# Mutating a minibinder against bacterial superoxide dismutase

Target, bacterial superoxide dismutase: MNTQDKMGDLSSLSRRDFLALSAGAAVLLATGSPFGNLIGSARAAGGHILPALPYPENALEPYISARTIGFHYGKHHKGYIDNLNKLISKTEFADLSLEKIITATAGKPEKASIFNNAAQSWNHAFYWQCLKPNGGGEPSSALKKQIEASFGSLEACKKELTTAAMTQFGSGWAWLVRDGQKLKVIKTANADTPLEKGMKPLLVIDVWEHAYYLDYQNKRADYVIAVLDKIINWDFAEKNLSL

Starting minibinder: MSKSELKLTAEEILEIFEEKLEEFGIDEEVAEKLYEALEEVAGEEEINVEKFIYMLKDVLYELDISQQEYDATNNAINYLRADLEKAAFEKANQ

Predicted complex (target, then binder):
């Protein structure tokens, strides 16, 4: 079945679309108009896209197996993206960013399915960036100083993250966030996210069972400790602090 | 008492198990696969709650189901665990 091959001349269609955009773009199209299936919509045509992993599937071994990453990314994260695209098609959400969808749907029971899939899509994309091969260690420079100011020490911060992860009932997330001038640890259930509360996420640890069960079973604490000690990406957290 | 030592009989588990699957509207085909885990241990005089939940999560991980079905079943198992642990704790302290 070669439906994709018949659609495979999209570079030709994209070039025609680009030339048409250039011919009219000086007035409307260069501004990123929401009418334009234009600059933004040509790249966003077909909905939200599963972002590439920042590293190969086996890069986080032995702390998170390639098999876990394959299911977690290839089945679950992809599933949330696919569901979201289906749900928002032909709705007022179709052309919104994940963050705008999250804020527009949060706390509205009649929009829970859209919220859950949008927030889970966002949370997982963020999570992958919070990890790196040969991570862990210490944050450098400005983040370390703020951690010390907010928690007393890096060790205390990591202990609070572990406690939040362990005490999150069922599935959810443990976060390091900036709330105003202070850093805090919070936990959220299921799809919930600090974005609902106007907090700035710096790091997240996924404690949905699909994140650790194949490697750690009921030993969530061992998973969280391994992540914090060996693969957490403090550089990404520091980058988020600057924004 | 350690949660790893909490135990219930198959009959005690079954009642709570059926109620939780119905409460979360778990699809009949998925429920059947979860019941198979209970059947594997039903011959034991008392069943370790932690081991039973472990078996259920293992079954769920292998199922080829939609993300919506996965999320619902995963939630049901987490609430089931809480109910079974509560029941086993109360039994152990009577």
């Amino acid at each position: 079945m070669n439906t994709q091959d018949k659609m495979g001349d999209l570079s030709s269609l994209s070039r025609r679309d680009f030339l048409a955009l250039s011919a009219g773009a000086a007035v409307l199209l260069a501004t990123g108009s929401p009418f334009g299936n234009l600059i933004g919509s040509a790249r966003a045509a077909g909905g939200h896209i599963l972002p590439a992993l920042p590293y190969p599937e086996n890069a986080l071994e032995p702390y998170i197996s390639a098999r876990t990453i394959g299911f977690h990314y290839g089945k679950h994260h992809k599933g949330y993206i696919d569901n979201l695209n289906k749900l928002i098609s032909k709705t007022e959400f179709a052309d919104l960013s994940l963050e705008k969808i999250i804020t527009a749907t949060a706390g509205k029971p009649e929009k829970a399915s859209i919220f859950n899939n949008a927030a889970q899509s966002w949370n997982h994309a963020f999570y992958w960036q919070c990890l790196k091969p040969n991570g862990g260690g210490e944050p450098s420079s400005a983040l370390k100083k703020q951690i010390e100011a907010s928690f007393g020490s890096l060790e205390a911060c990591k202990k609070e993250l572990t406690t939040a992860a362990m005490t999150q009932f069922g599935s959810g997330w443990a976060w390091l966030v900036r709330d105003g001038q202070k850093l805090k640890v919070i936990k959220t259930a299921n799809a919930d996210t600090p974005l609902e509360k106007g907090m700035k996420p710096l790091l997240v640890i996924d404690v949905w069972e699909h994140a650790y069960y194949l490697d750690y079973q009921n030993k969530r604490a061992d998973y969280v400790i391994a992540v914090l000690d060996k693969i957490i990406n403090w550089d990404f957290a520091e980058k988020n602090l600057s924004l | 008492m350690s949660k790893s030592e909490l135990k219930l009989t198959a009959e005690e588990i079954l009642e709570i198990f059926e109620e939780k699957l119905e409460e979360f509207g778990i699809d009949e085909e998925v429920a059947e696969k979860l019941y198979e885990a209970l059947e594997e241990v039903a011959g034991e005089e008392e069943i370790n709650v932690e081991k039973f939940i472990y078996m259920l999560k293992d079954v769920l991980y292998e199922l080829d189901i939609s993300q919506q079905e996965y999320d619902a079943t995963n939630n049901a198992i987490n609430y089931l665990r809480a109910d079974l642990e509560k029941a086993a704790f109360e039994k152990a302290n009577q």

Every structure and change in binding described here was predicted, not measured.

## N75H

N75H was predicted to destabilize the complex. Asn75, in binder helix 4, had no steady partner, whereas histidine lay against target Asn190 and Trp208 in a shifted pose. The added contacts alone did not explain the loss.

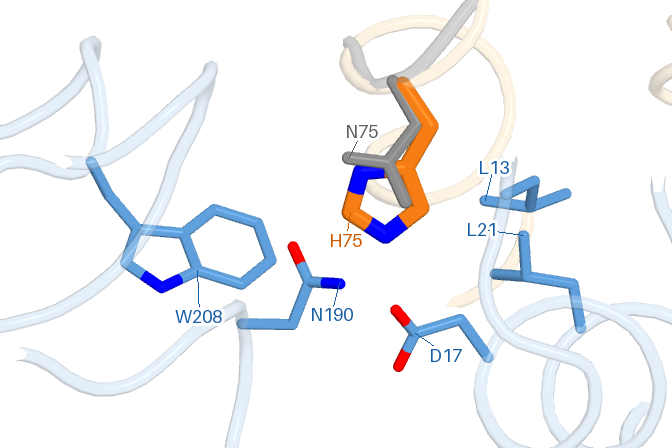
N75H near target Asn190 and Trp208, with the old binder overlaid on the new pose (old side chain gray, new orange, target blue). Throughout, dashed lines are the polar contacts of just the one model drawn; the description keeps to bonds found in a majority of the models.

## Y61F, L63F, Y70N and N78D

Computed binding fell sharply with Y61F, L63F, Y70N and N78D, and the binder could not be placed reliably. Its Tyr70 had nestled against target His76, Trp208 and His210, hydrogen-bonding to the last. Losing that ring may have mattered, though four simultaneous mutations obscured the cause.

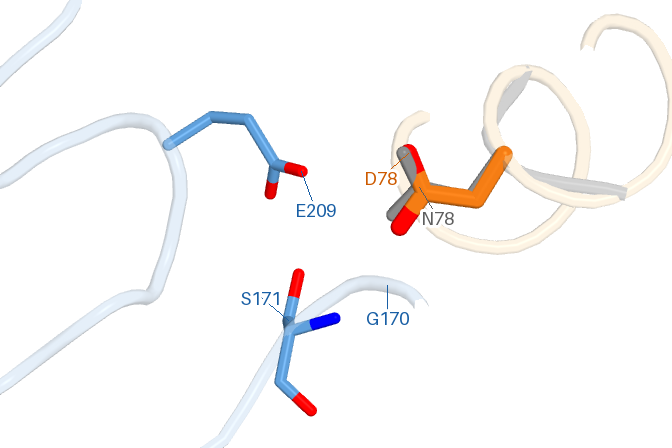
N78D on the earlier pose, beside target Gly170, Ser171 and Glu209.

## D58V and D71W

The D58V, D71W variant was expected to be a much weaker binder. Trp71 kept the aspartate's contacts with target Tyr80 and Trp208 and also reached Asn116, Gln120, Asn190 and Ala191, while Val58 lost a marginal contact. But the binder shifted, breaking its hydrogen bonds to target Lys75 and His76, perhaps to accommodate the bulky indole.

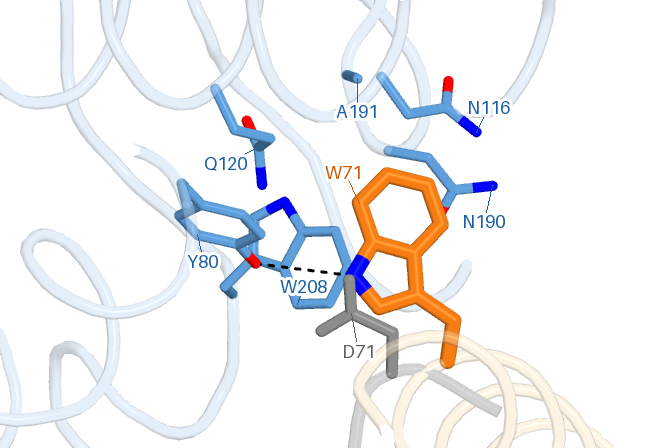
D71W among target Tyr80, Gln120, Asn190 and Trp208.

## N75E and N78L

Predicted affinity decreased steeply with N75E and N78L, leaving no dependable binding mode. Leucine could not reproduce binder Asn78's hydrogen bonds to target Ser171 and Glu209, but its shape or the new charge at position 75 could equally have been responsible.

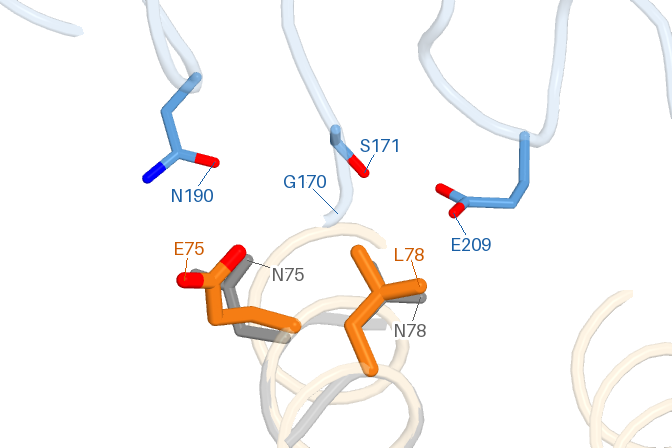
N78L and N75E on the earlier pose, with target Ser171, Asn190 and Glu209.

## E50K, Y61D, Y70R and N78D

Together, E50K, Y61D, Y70R and N78D were predicted to be very harmful, and the binder's placement became uncertain. Charges replaced two rings that had rested against target Phe71, Leu214 and Trp208, among others. Burying charge on such surfaces would probably be costly.

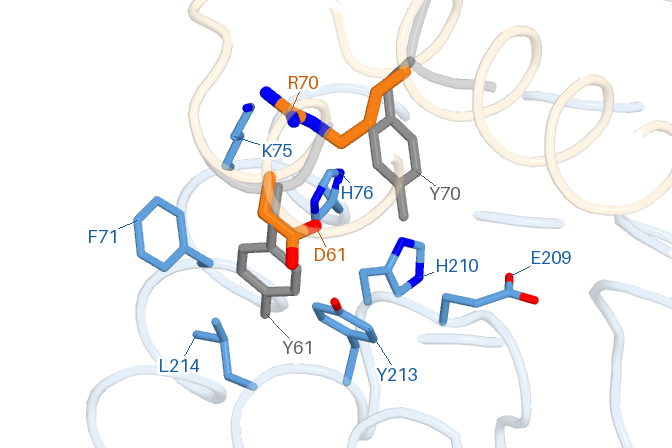
Y61D and Y70R on the earlier pose, near target Phe71, His76, His210 and Leu214.

## Y54Q, Q67N, Y70K and N74D

Computed binding went far down with Y54Q, Q67N, Y70K and N74D, and no convincing complex emerged. Binder Gln67 had hydrogen-bonded to target His76 and Tyr80, which the shorter asparagine might not span. The variant also gave up two interface tyrosines.

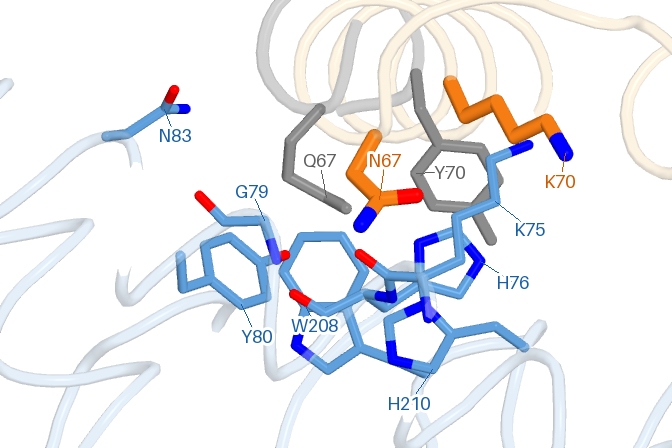
Q67N and Y70K on the earlier pose, by target His76, Tyr80 and Trp208.

## K57Y, D71A, Y79H and R81M

K57Y, D71A, Y79H and R81M were predicted to destabilize the complex severely. The binder docked differently: position 57 moved from target Glu209 and Tyr213 to Phe71, Lys75 and His76, and position 79 left target Phe169. Binder Ala71 also lacked the hydrogen bond to target Tyr80. The new contacts apparently could not compensate.

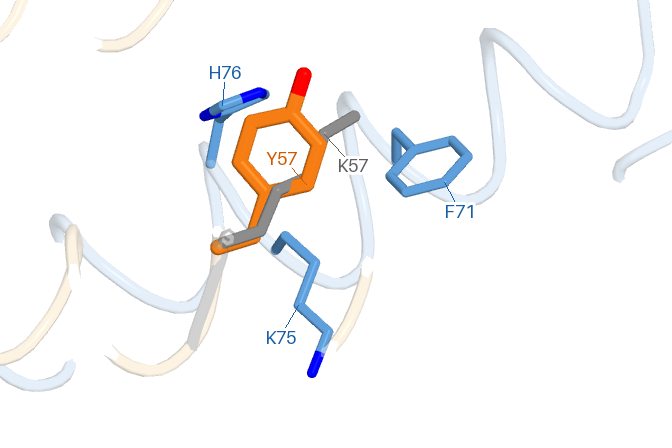
K57Y with target Phe71, Lys75 and His76, the old binder overlaid on the new pose.

## K57G and N74D

K57G with N74D greatly decreased predicted affinity and left the docking unresolved. Both original side chains had engaged target Glu209, Lys57 through a salt bridge and Asn74 through a hydrogen bond. Aspartate may have repelled that carboxylate, and glycine may have loosened binder helix 3.

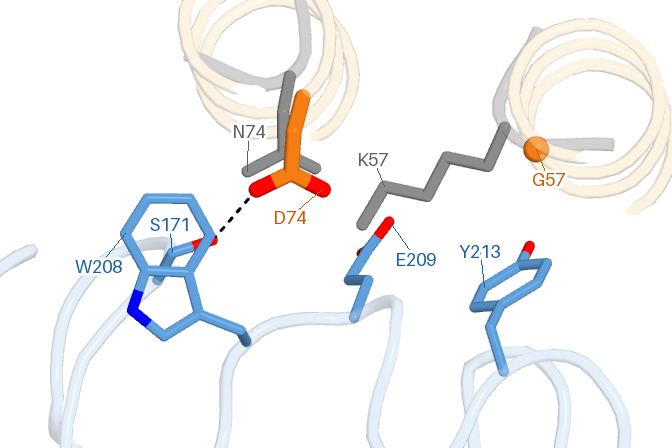
N74D and K57G near target Ser171, Glu209 and Tyr213.

## E50L, L63D, I65W and D71V

A far weaker binder was expected from E50L, L63D, I65W and D71V, with no trustworthy structure to explain why. Valine could not keep Asp71's hydrogen bond to target Tyr80, and the two loop mutations may have disturbed the binder's backbone bond to target Lys75.

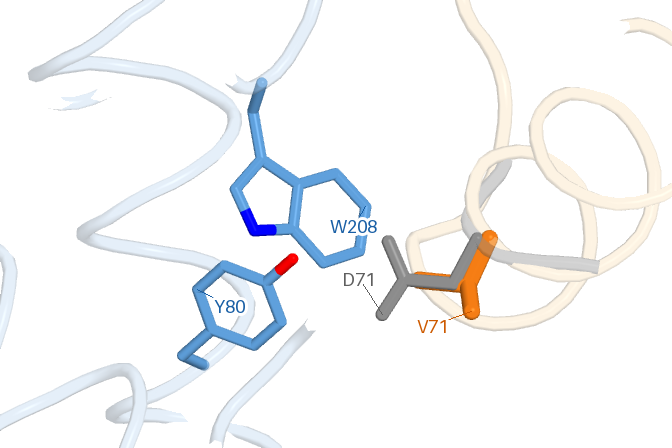
D71V on the earlier pose, beside target Tyr80 and Trp208.

## Y61K, Q67Y, Y70N and D71L

Y61K, Q67Y, Y70N and D71L were predicted to be highly damaging, and no reliable arrangement was found. Three of them replaced the helix 4 side chains holding target His76 and Tyr80, plausibly dismantling that network. The starting design remained the running best.

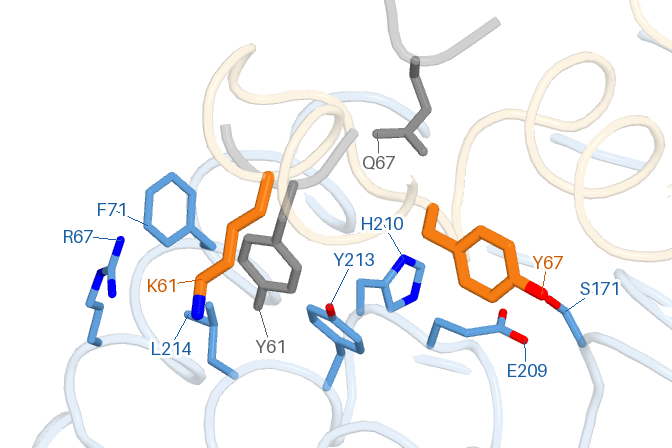
Q67Y and Y61K on the earlier pose, with target Phe71, His210 and Leu214.

## K57F and F89M

K57F and F89M were predicted to stabilize the complex, and both were carried forward. Phe57 gave up the salt bridge but still lay against target Glu209 and Tyr213, where a ring may fit better than a flexible lysine. As the pose shifted, binder Tyr70 lost its contact with target Trp208 and its hydrogen bond to His210. Binder Met89 had no steady partner, although an indirect contribution remained possible.

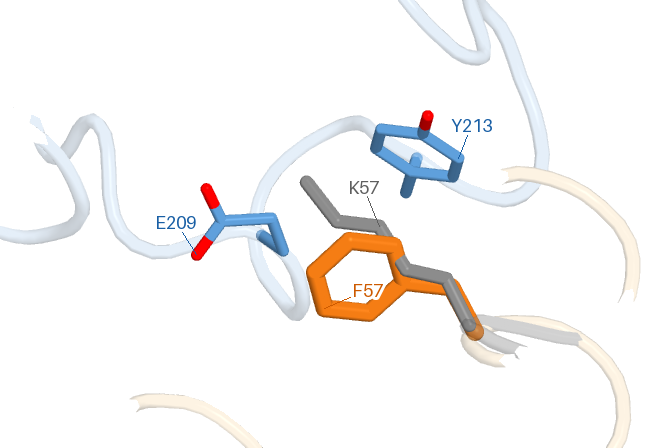
K57F against target Glu209 and Tyr213, the old binder overlaid on the new pose.

## E18P, I26P, F57L and Y79L

Against the new running best, E18P, I26P, F57L and Y79L sent computed binding far down. Both leucines kept their predecessors' partners in a shifted pose, and the prolines lost only glancing contacts, so the interface explained little. Pro18 may have disrupted binder helix 1.

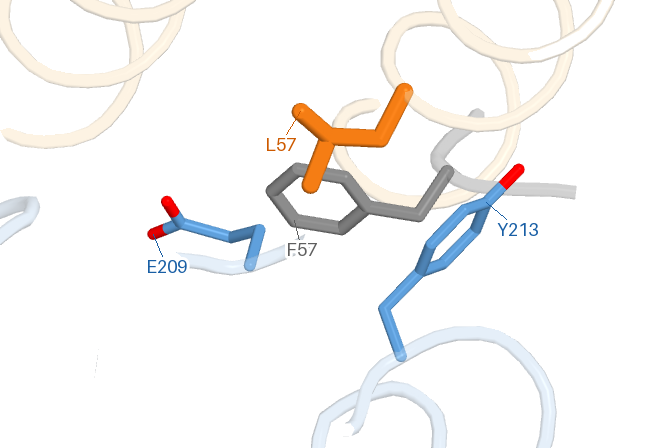
F57L beside target Glu209 and Tyr213.

## N74L and R81W

Predicted affinity dropped heavily with N74L and R81W, and the binder found no well-defined position. Its Asn74 had hydrogen-bonded to target Ser171 and Glu209, which leucine cannot do. Tryptophan may also have crowded a spot where binder Arg81 had only grazed the target.

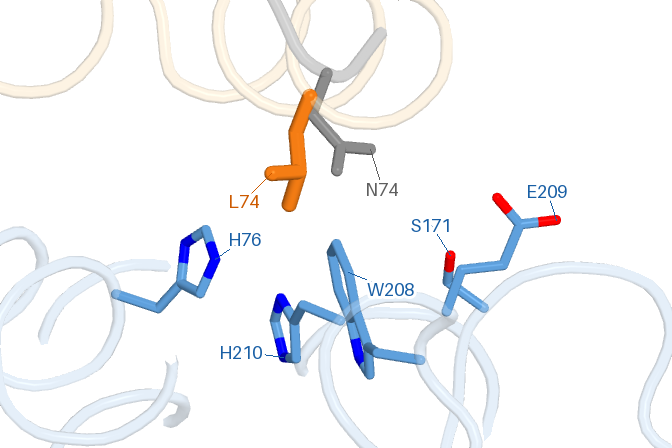
N74L among target Ser171, Trp208 and Glu209.

## Y61I

Y61I alone increased predicted affinity and joined the running best. Like the tyrosine, this helix 3 isoleucine touched target His210 and Leu214, but its backbone also hydrogen-bonded to His76. Binder Asp58 gained a salt bridge to target Arg67, binder Glu62 met target Phe71, and binder Tyr70 regained target Trp208. The smaller hydrophobic side chain seemingly let the helix settle into a better position.

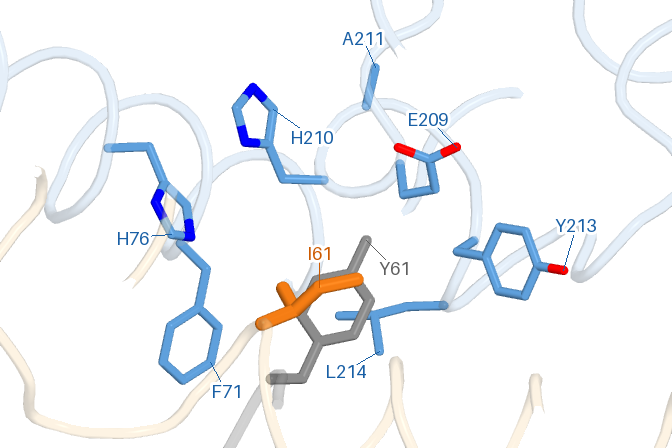
Y61I with target His76, His210 and Leu214.

## Y54S, D58Y, S66D and N78V

The variant with Y54S, D58Y, S66D and N78V was expected to be a stronger binder and became the running best. Tyr58 traded the salt bridge for contact with target Leu214 and Gln217, hydrogen-bonding to the latter. Val78 gave up the asparagine's hydrogen bonds but added target Phe169 to its Gly170 contact. Binder Ser54 kept the tyrosine's partners, Asp66 brushed target Asn83, and binder Gln67 lost its hydrogen bond to target Tyr80. Better nonpolar packing may have outweighed the polar losses, but no mutation was isolated.

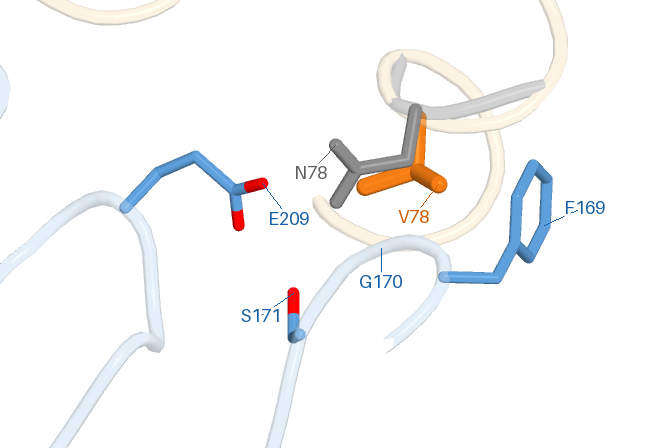
N78V by target Phe169, Gly170, Ser171 and Glu209, the old binder overlaid on the new pose.

## I61H and A72L

I61H and A72L were predicted to be harmful. His61 exchanged target His210 for Phe71, and its backbone bond moved from target His76 to Lys75. Binder Ser54 and Tyr58 lost their packing against target Gln217. With binder Leu72 making no lasting contact, the polar ring at 61 was the likelier cause.

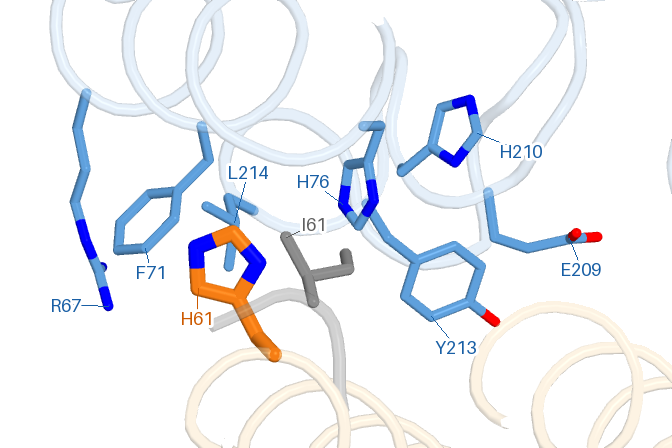
I61H near target Phe71, His76, His210 and Leu214.

## E15K, E19N, F57P and Y79D

Computed binding went down with E15K, E19N, F57P and Y79D. The helix 1 mutations lay off the interface. Pro57 still met target Glu209 and Tyr213 but may have strained helix 3. Binder Asp79 lost target Phe169, a poor partner for a carboxylate, and binder Asn74 lost its bond to target Glu209, while some contacts formed elsewhere.

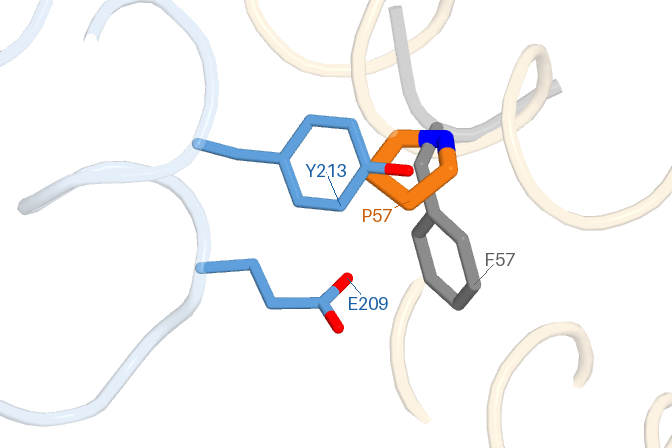
F57P with target Glu209 and Tyr213, the old binder overlaid on the new pose.

## E22Y and E62W

E22Y with E62W decreased predicted affinity. Tyr22 stayed off the interface, while Trp62 touched target Leu21 and Phe71 but forfeited the glutamate's salt bridge to Arg67. That loss, and a shift that broke binder Ile61's backbone bond to target His76, may have outweighed the added surface.

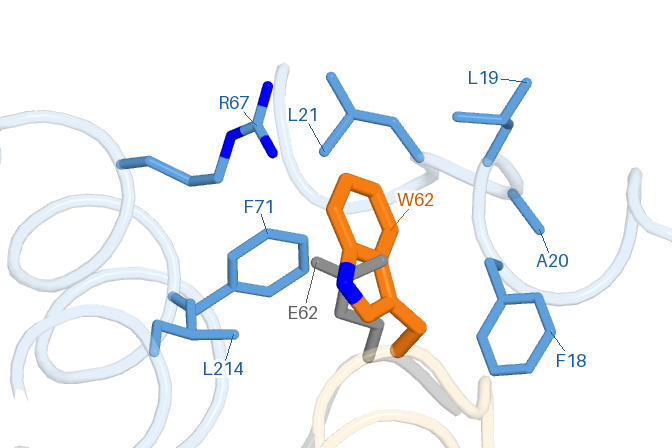
E62W near target Leu21, Arg67 and Phe71, the old binder overlaid on the new pose.

## K57F, F89M, Y61I, Y54S, D58Y, S66D and N78V together

The best design overall carried these seven mutations and was predicted to bind far more strongly than the start.

Its sequence: MSKSELKLTAEEILEIFEEKLEEFGIDEEVAEKLYEALEEVAGEEEINVEKFISMLFYVLIELDIDQQEYDATNNAIVYLRADLEKAAMEKANQ

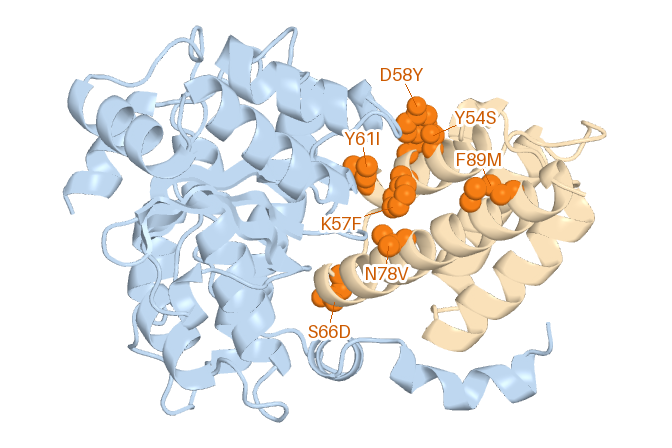
The final complex, target pale blue and binder pale orange, with mutated side chains as orange spheres.

The predictions favored an interface carried by binder helices 3 and 4. On helix 3, they favored an aromatic at 57 against target Glu209 and Tyr213, tyrosine at 58 for target Leu214 and Gln217, a compact hydrophobic residue at 61 by target His210, and an acid at 62 facing target Arg67. Only the gain at 61 was isolated.

On helix 4, the favored designs kept Gln67, Tyr70 and Asp71 around target His76, Tyr80 and Trp208, and a neutral amide at 74 for target Ser171 and Glu209. Binder Val78, Tyr79 and Ala82 offered nonpolar surface to target Phe169.

Mostly through combined mutations, the predictions argued against proline or glycine within helices, charges at 61, 70, 74 or 79, bulk at 71, and changes to loop residues 63 and 65, whose backbones held target Lys75.